# Editing a nanobody against a Comamonas peptidylprolyl isomerase

The target, a peptidylprolyl isomerase from Comamonas (possibly one domain of it): MDINEHCVVALTWVLQDTLGEELDVLHEPAEFLVGGDDLLARIEQALQGHGPGAELALHLEPEEAFGDYDEKLLFLEPRAAFAPGIEEGMLIEAASLPADLATRLPAEHLYTVAQIYPEHVVLDGNHPLAGMALRIRLKVHAVRAASAEETERRSAGTGFFKLQD

The starting nanobody, numbered sequentially along its chain: EVQLVESGGGLVQAGGSLRLSCAASGFTIRRGIMTWYRQAPGKEREWVAAINGRGDILYADSVKGRFTISRDNSKNTVYLQMNSLKPEDTAVYYCNVLIREAAGEYRDYWGQGTQVTVSS

Computed backbone of the complex, before any changes:
């Protein structure tokens, strides 16, 4: 079956920066809805018309991937607002921020604790790969028709591909 | 190469004013958090004021109402206007920037400092 806007595709991939550093590897096939919310638009476009066994290599500019780095998502907050146990590199969901911050900072972002200083904490609401051009090699393992449920919820259940540190 | 150069320090009488400058090169100041720190002899370095890419500002309680941090993006420079200076403000003042260099990688850069001396 050739890939179209009503398909679920099983993919593996290697995601790299422009210097060849591996940023994420999906080793085992996972399912993604084409035409929903599971994949970057540029990846969906490249997949059109391909089938099982296809191997693709793409270069993604930041605007085709996770966007430009937005310095407006770099927040400076008093240290006293945070529990003593926070650590640099920690990821905090917006809803899990201290209550005052949760109402002021953009919802729908994961926040990285970028740095901890004696008097303040720096939070970064950017996607970890924002501002980066990326290279991805992906392989199509299977293609099936999407169910009505998957189409309605706009996902095969795996969601947005994830970064691993 | 990221570099920060402070200037504008000097000797001033109590109640006087000074304006410090921090000229940056190797990055655009809007893309980091710019911070002023100070260190008096025999004391730990303490933060004074910071400004982020949005223009949000935070001050230490000891300087609030007397010091103003600002920036000029066209000159790639951060300023610290210090008014109503006290002998307790005597210190070496340092400029700092926090920059994201890669995914999950943040790094501080420091200037060499400028001396401020407030005589009574």
């Amino acid at each position: 079956m050739d890939i179209n806007e009503h398909c679920v595709v099983a993919l593996t991939w290697v995601l790299q920066d422009t210097l060849g550093e591996e940023l994420d590897v999906l080793h085992e096939p996972a399912e993604f809805l084409v035409g929903g919310d599971d994949l970057l638009a540029r990846i969906e476009q490249a997949l059109q018309g391909h089938g099982p066994g296809a191997e693709l290599a793409l270069h993604l500019e930041p605007e085709e991937a996770f966007g430009d780095y937005d310095e407006k998502l770099l927040f400076l907050e008093p240290r006293a607002a945070f529990a003593p146990g926070i650590e640099e590199g920690m990821l905090i969901e917006a809803a899990s921020l201290p209550a005052d911050l949760a109402t002021r900072l953009p919802a729908e972002h994961l926040y990285t604790v970028a740095q901890i200083y004696p008097e303040h904490v720096v939070l970064d609401g950017n996607h970890p790969l924002a501002g980066m051009a990326l290279r991805i090699r992906l392989k199509v393992h299977a293609v099936r028709a999407a169910s009505a449920e998957e189409t309605e919820r706009r996902s095969a259940g795996t969601g947005f591909f994830k970064l691993q540190d | 190469e990221v570099q920060l150069v402070e200037s504008g320090g000097g000797l001033v009488q109590a109640g006087g004013s000074l304006r410090l400058s921090c000229a940056a090169s190797g990055f655009t100041i809007r893309r980091g958090i710019m911070t002023w720190y100070r260190q008096a002899p025999g004391k730990e370095r303490e933060w004074v004021a910071a400004i982020n890419g949005r223009g949000d500002i935070l001050y230490a309680d000891s300087v609030k109402g007397r010091f103003t941090i600002s920036r000029d993006n066209s000159k790639n420079t951060v300023y610290l206007q210090m008014n109503s200076l006290k002998p307790e403000d005597t210190a070496v003042y340092y400029c700092n920037v926090l920059i994201r260099e890669a995914a999950g990688e943040y790094r501080d850069y420091w200037g060499q400092g400028t001396q401020v001396t407030v005589s009574s």

All structures and binding outcomes here are computed predictions, not measurements.

## A102E/D108E

In the nanobody's CDR3, A102 has no steady target contact, while D108 hydrogen-bonds to target Q115 and Y117 and rests against that tyrosine. How does A102E/D108E look for predicted binding?

Promising: it improves, and this variant becomes the baseline. E108 keeps its hold on Y117 but gives up Q115, E102 grazes target T18 and M132, and binder L58 gains contact with target P78. Glutamate's longer reach may help, though neither edit can be credited alone.

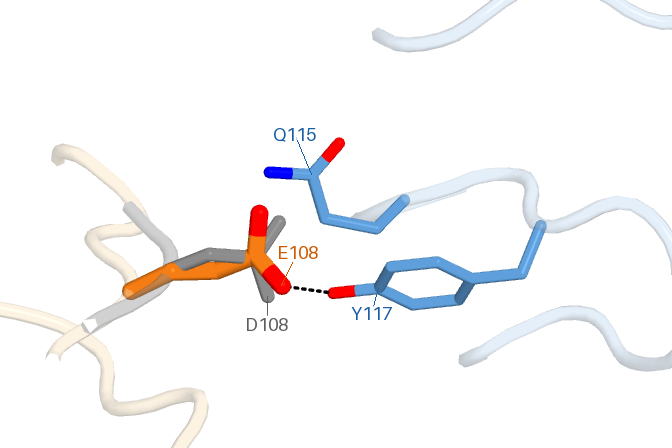
D108E beside target Q115 and Y117, with the old side chain gray, the new one orange and target residues blue. Dashes in these pictures mark polar contacts in a single prediction; the description keeps to bonds found in a majority of the models.

## R31V/N52L

R31 in CDR1 skims target Y69, E71 and L74, and N52 in CDR2 hydrogen-bonds to the backbone of L74. True or false: R31V/N52L strengthens predicted binding.

False; it gets weaker, so the baseline stays. V31 only brushes Y69. L52 lies against target F75 and L76 but has no side-chain hydrogen-bond donor, and binder W47 and A50 lose target contacts. A bulkier residue at 52 may shift the neighboring surface, although R31V could contribute.

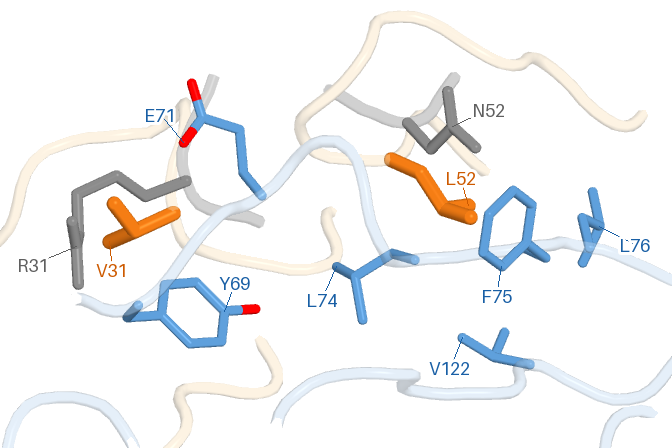
R31V/N52L with target Y69, E71, L74, F75 and L76.

## A103Y/E105R

In CDR3, A103 lightly touches target M132, and E105 has no lasting contact. Relative to the baseline, is A103Y/E105R predicted to bind more tightly or more loosely?

More tightly, and both edits carry forward. Y103 hydrogen-bonds to target D17 and leans on L23 and M132. Binder G104 gains a backbone-to-backbone hydrogen bond with target P128, and binder R31 engages Y69 and E71. The ring plausibly covers surface that alanine cannot reach. R105 makes no steady contact, but its charge could matter to this acidic target.

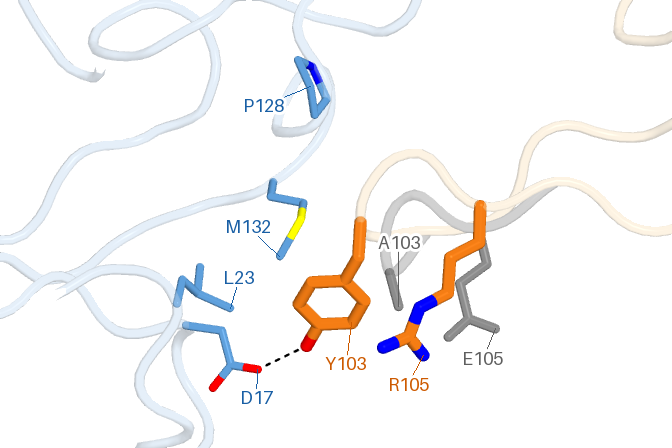
A103Y/E105R with target D17, L23, P128 and M132.

## E101D

E101 in CDR3 has no steady contact with the target. What does shortening it to aspartate do for predicted binding?

It improves, making this the new baseline. D101 makes no steady contact either. Nearby, binder Y103 picks up target L19 while losing L23 and its hydrogen bond to D17, and binder W47 loses a hydrogen bond to target H120. The loop may settle differently, but the contacts do not explain the gain.

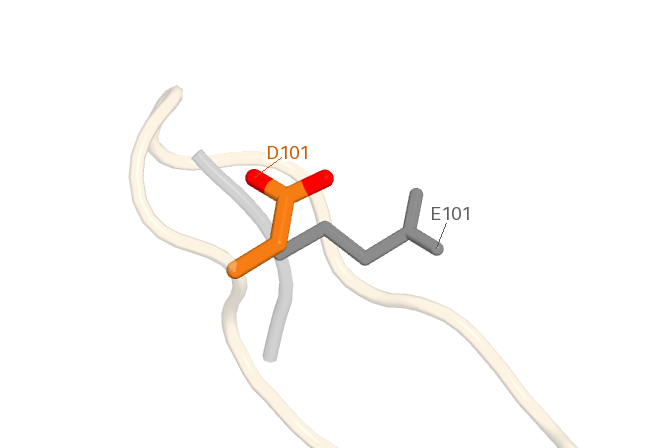
E101D, with no target residue close enough to be drawn.

## Y106N

Y106 in CDR3 sits against A114 and D124 on the target's strands and hydrogen-bonds to D124. True or false: Y106N strengthens modelled binding.

False; it gets much weaker, and tyrosine stays. N106 hydrogen-bonds to the backbone of A114 but loses D124. Binder L58 and E108 also lose their packing against target P78 and Y117. A small amide apparently cannot replace a ring that both covers surface and carries a hydroxyl out to the aspartate.

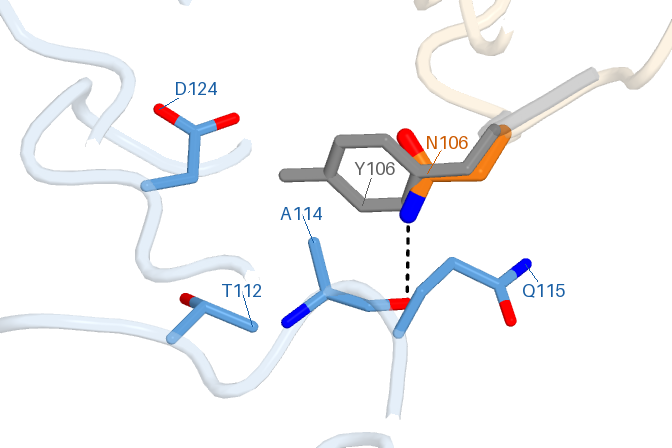
Y106N with target T112, A114, Q115 and D124.

## R30S/R31A

In CDR1, R30 lies against target E71 and forms a salt bridge with it, while R31 only skims Y69, E71 and L74 in the current baseline. Is R30S/R31A a tighter or a looser binder in the predictions?

Neither; it roughly matches the baseline and is not kept. Both small residues graze E71, and A31 also brushes L74. The salt bridge seems dispensable, perhaps because water competes well for charges at the edge of an interface.

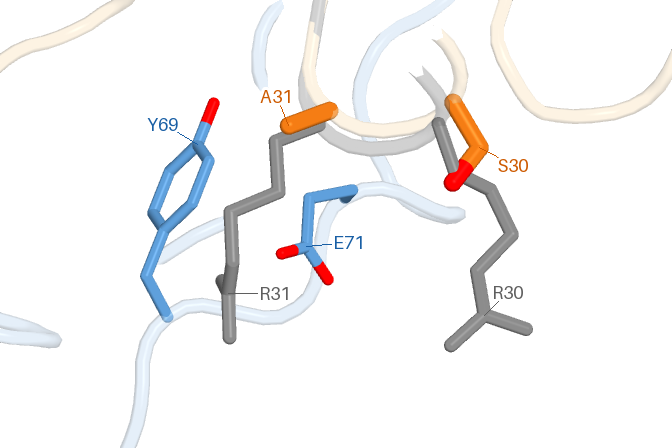
R30S/R31A near target Y69 and E71.

## G104S

G104 in CDR3 makes only slight contact with target M132. How does G104S look for computed binding?

Unremarkable, with little change, so glycine remains. S104 hydrogen-bonds to the backbone of target P128 and nestles against M132. There seems to be room for a small side chain, but a new hydrogen bond may only repay the cost of removing water from its partners.

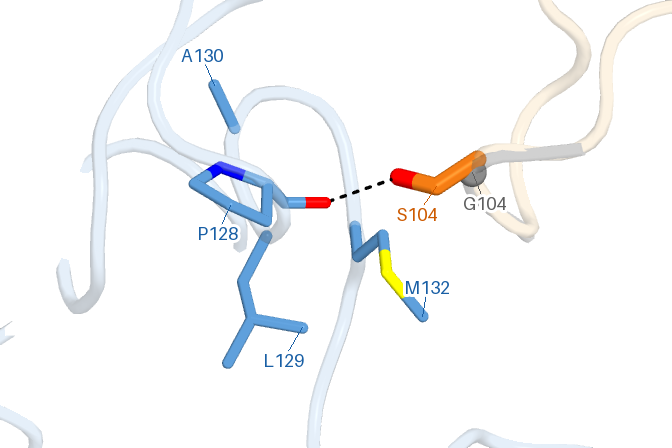
G104S with target P128, L129, A130 and M132.

## R54S/Y106V

R54 in CDR2 rests on target K72 and F75, and Y106 contacts A114 and hydrogen-bonds to D124. True or false: R54S/Y106V is expected to strengthen binding.

False; predicted binding falls sharply, and the baseline holds. S54 keeps only K72, and V106 only A114. Binder L98 gains target Y117, but binder A50 and L58 lose contacts along target L76 to P78. Given Y106N, losing the tyrosine is the likely main cause, leaving the effect of R54S unknown.

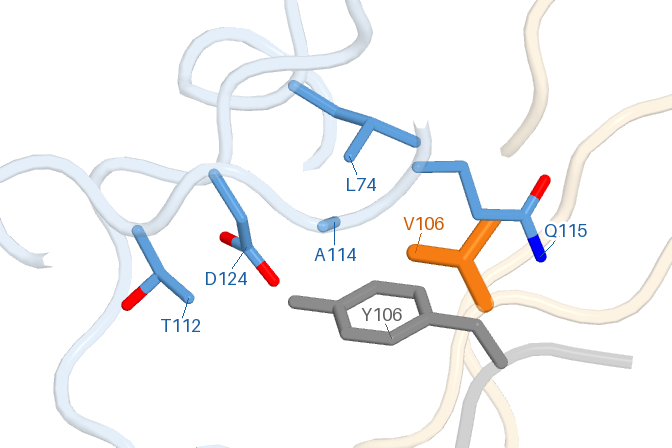
Y106V with target L74, T112, A114, Q115 and D124.

## L58F

L58 in CDR2 lies along target L76, E77 and P78. Does L58F make a tighter or a looser binder in the model?

Neither; predicted affinity is about the same, and leucine stays. F58 contacts only L76. Binder W47 and A50 lose contact with target E119 and L76, and binder N52 loses its backbone hydrogen bond. A large nonpolar side chain against L76 may be enough here, though the contacts do not explain why these losses cost so little.

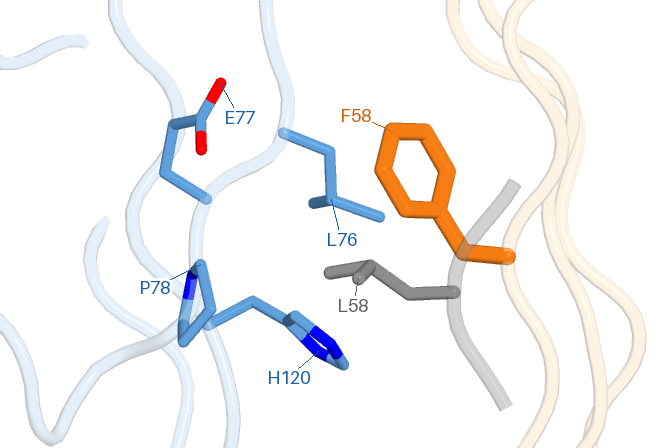
L58F with target L76, E77, P78 and H120.

## L58S/Y106Q

This variant replaces both L58, on target L76 to P78, and Y106, on target A114 and D124. How does its predicted binding look?

Very poor; it deteriorates greatly, and neither edit is kept. S58 scarcely reaches L76, Q106 only grazes A114 and D124, and binder E108 stops packing against target Y117. Glutamine can donate hydrogen bonds but probably lacks the rigid, broad shape this site needs. Serine's share of the loss cannot be separated out.

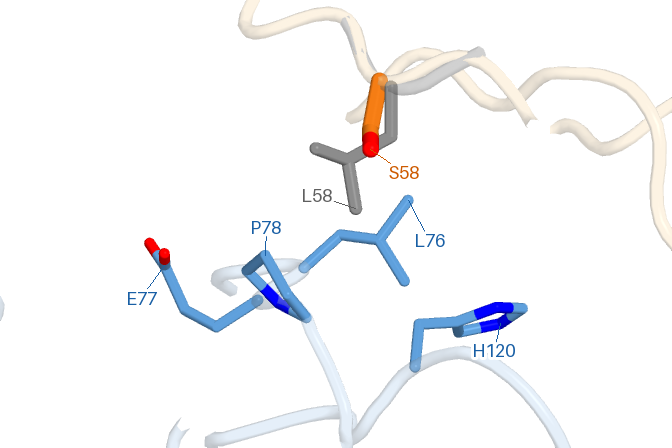
L58S with target L76, E77, P78 and H120.

## R30L

Here the only edit is to R30, the CDR1 partner in the salt bridge with target E71. True or false: R30L improves predicted binding.

False; it is essentially unchanged, so arginine remains. L30 cannot form the salt bridge and just brushes E71. Together with R30S/R31A, this suggests that position 30 contributes little, whether charged, polar or nonpolar.

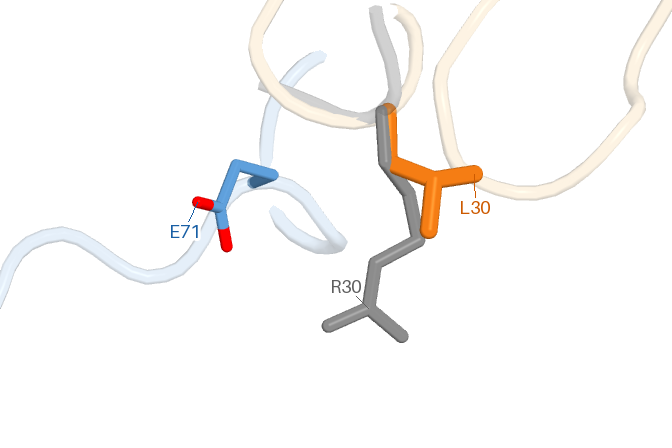
R30L beside target E71.

## R31F/L58V

R31 has only glancing contact with target Y69, E71 and L74, while L58 covers target L76 to P78. Is R31F/L58V expected to bind more tightly or more loosely than the baseline?

Far more loosely, and it is dropped. F31 presses against E71, and V58 contacts L76 and H120 but no longer E77 or P78. Binder A50 loses L76, while binder Y106 gains target T112. Valine may be too short, or a nonpolar ring may sit poorly against the glutamate; neither edit is tested alone.

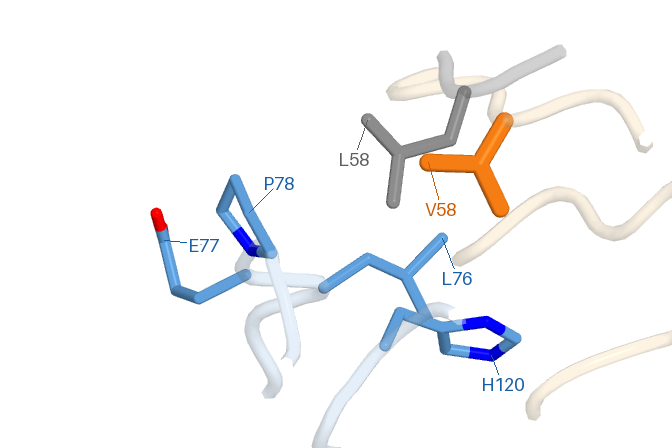
L58V with target L76, E77, P78 and H120.

## N52S/Y103F

N52 hydrogen-bonds to the backbone of target L74 and touches L76, and Y103 rests on target D17 and L19. How does N52S/Y103F look for modelled binding?

Much like the baseline, which stays in place. F103 keeps the same contacts, suggesting that the hydroxyl is unnecessary. S52 only skims L74 and L76, but binder R54 gains a hydrogen bond to the backbone of target K72, which may compensate. Binder D56 also comes close to the like-charged target E77.

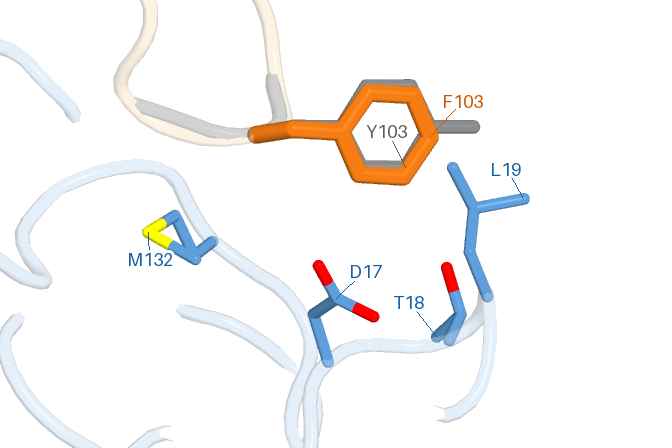
Y103F with target D17, T18, L19 and M132.

## G32R/R100I

G32 in CDR1 just touches target L74. R100 in CDR3 lies against target Y69, forms a salt bridge with D124, and hydrogen-bonds to the backbone of H127, P128 and A130. True or false: G32R/R100I strengthens predicted binding.

False; it becomes far weaker, and the baseline stands. The model cannot place this variant reliably, so its contacts are unknown. Isoleucine cannot reproduce arginine's charge or hydrogen bonds, which is a likely cause, but a large side chain at 32 could also crowd the interface.

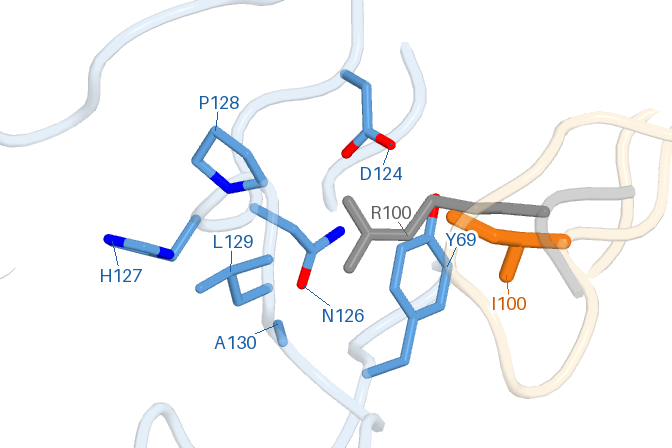
R100I with target Y69, D124, H127, P128 and A130.

## Y103A

This edit returns Y103, which lies on target D17 and L19, to the starting alanine. Is the variant predicted to be a tighter or a looser binder?

Looser, so tyrosine stays. A103 makes only faint contact with target D17 and M132. This single edit shows that the side chain at 103 matters to the prediction, and since phenylalanine is tolerated alongside N52S, the ring is probably the useful part.

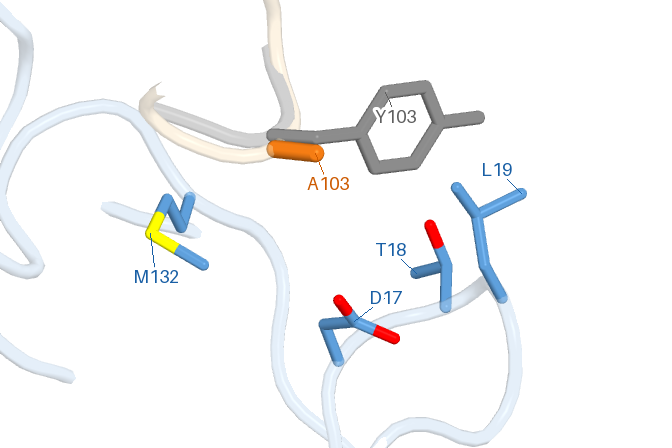
Y103A with target D17, T18, L19 and M132.

## N52F/L98I

N52 contacts target L76 and hydrogen-bonds to the L74 backbone, while L98 in CDR3 sits against target Q115 and V122. How does N52F/L98I look for predicted binding?

Poor; it deteriorates, and neither edit carries forward. F52 lies against target F75 and L76, and I98 contacts Y117 in place of Q115 and V122. Binder W47, A50 and R54 each lose contact with part of the target. As with N52L, bulk at 52 may be unwelcome, although L98I could share the blame.

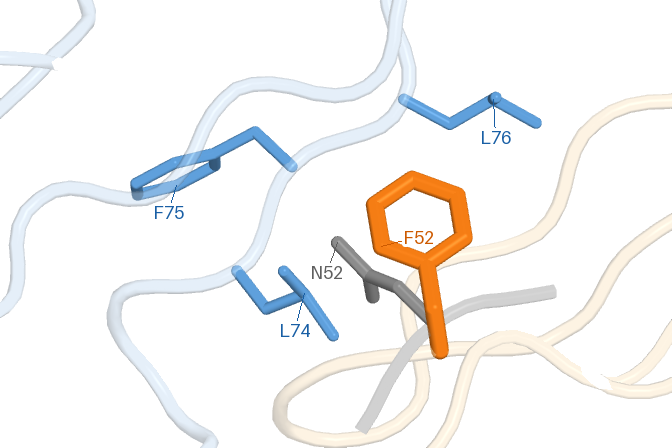
N52F with target L74, F75 and L76.

## What this target wants from a binder

The best design carries E101D/A102E/A103Y/E105R/D108E, all in CDR3. It is predicted to bind far better than the start, with a confidently modelled interface.

Its sequence: EVQLVESGGGLVQAGGSLRLSCAASGFTIRRGIMTWYRQAPGKEREWVAAINGRGDILYADSVKGRFTISRDNSKNTVYLQMNSLKPEDTAVYYCNVLIRDEYGRYREYWGQGTQVTVSS

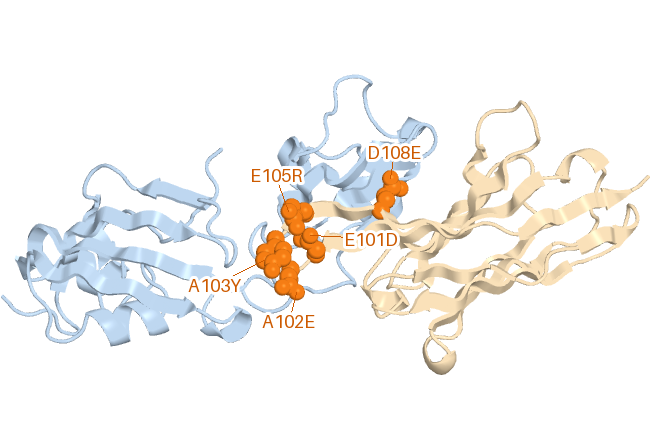
The whole final complex, with the target pale blue, the binder pale orange and side chains that differ from the start as orange spheres.

The predictions most clearly favor tyrosine at binder position 106, against target A114 and D124, and an aromatic ring at 103, against target D17 and L19. They also support keeping R100 for its bonds to target D124 and the backbone of the H127 to A130 loop, though it is only changed together with G32. The best design has aspartate at 101 and glutamate at 108, the latter hydrogen-bonded to target Y117.

Around target L74 to P78, the predictions lean toward a small polar residue at binder position 52 and leucine or phenylalanine at 58. Binder I33, W47, A50, R54 and L98 supply further packing, but none is tested alone. The CDR1 arginines appear dispensable, and serine at 104 adds nothing clear.

The predictions argue most firmly against replacing Y106 with a smaller, nonaromatic residue or trimming 103 to alanine. On the weaker evidence of paired edits, they also disfavor bulky nonpolar residues at 52, short side chains at 58, and the G32R/R100I combination.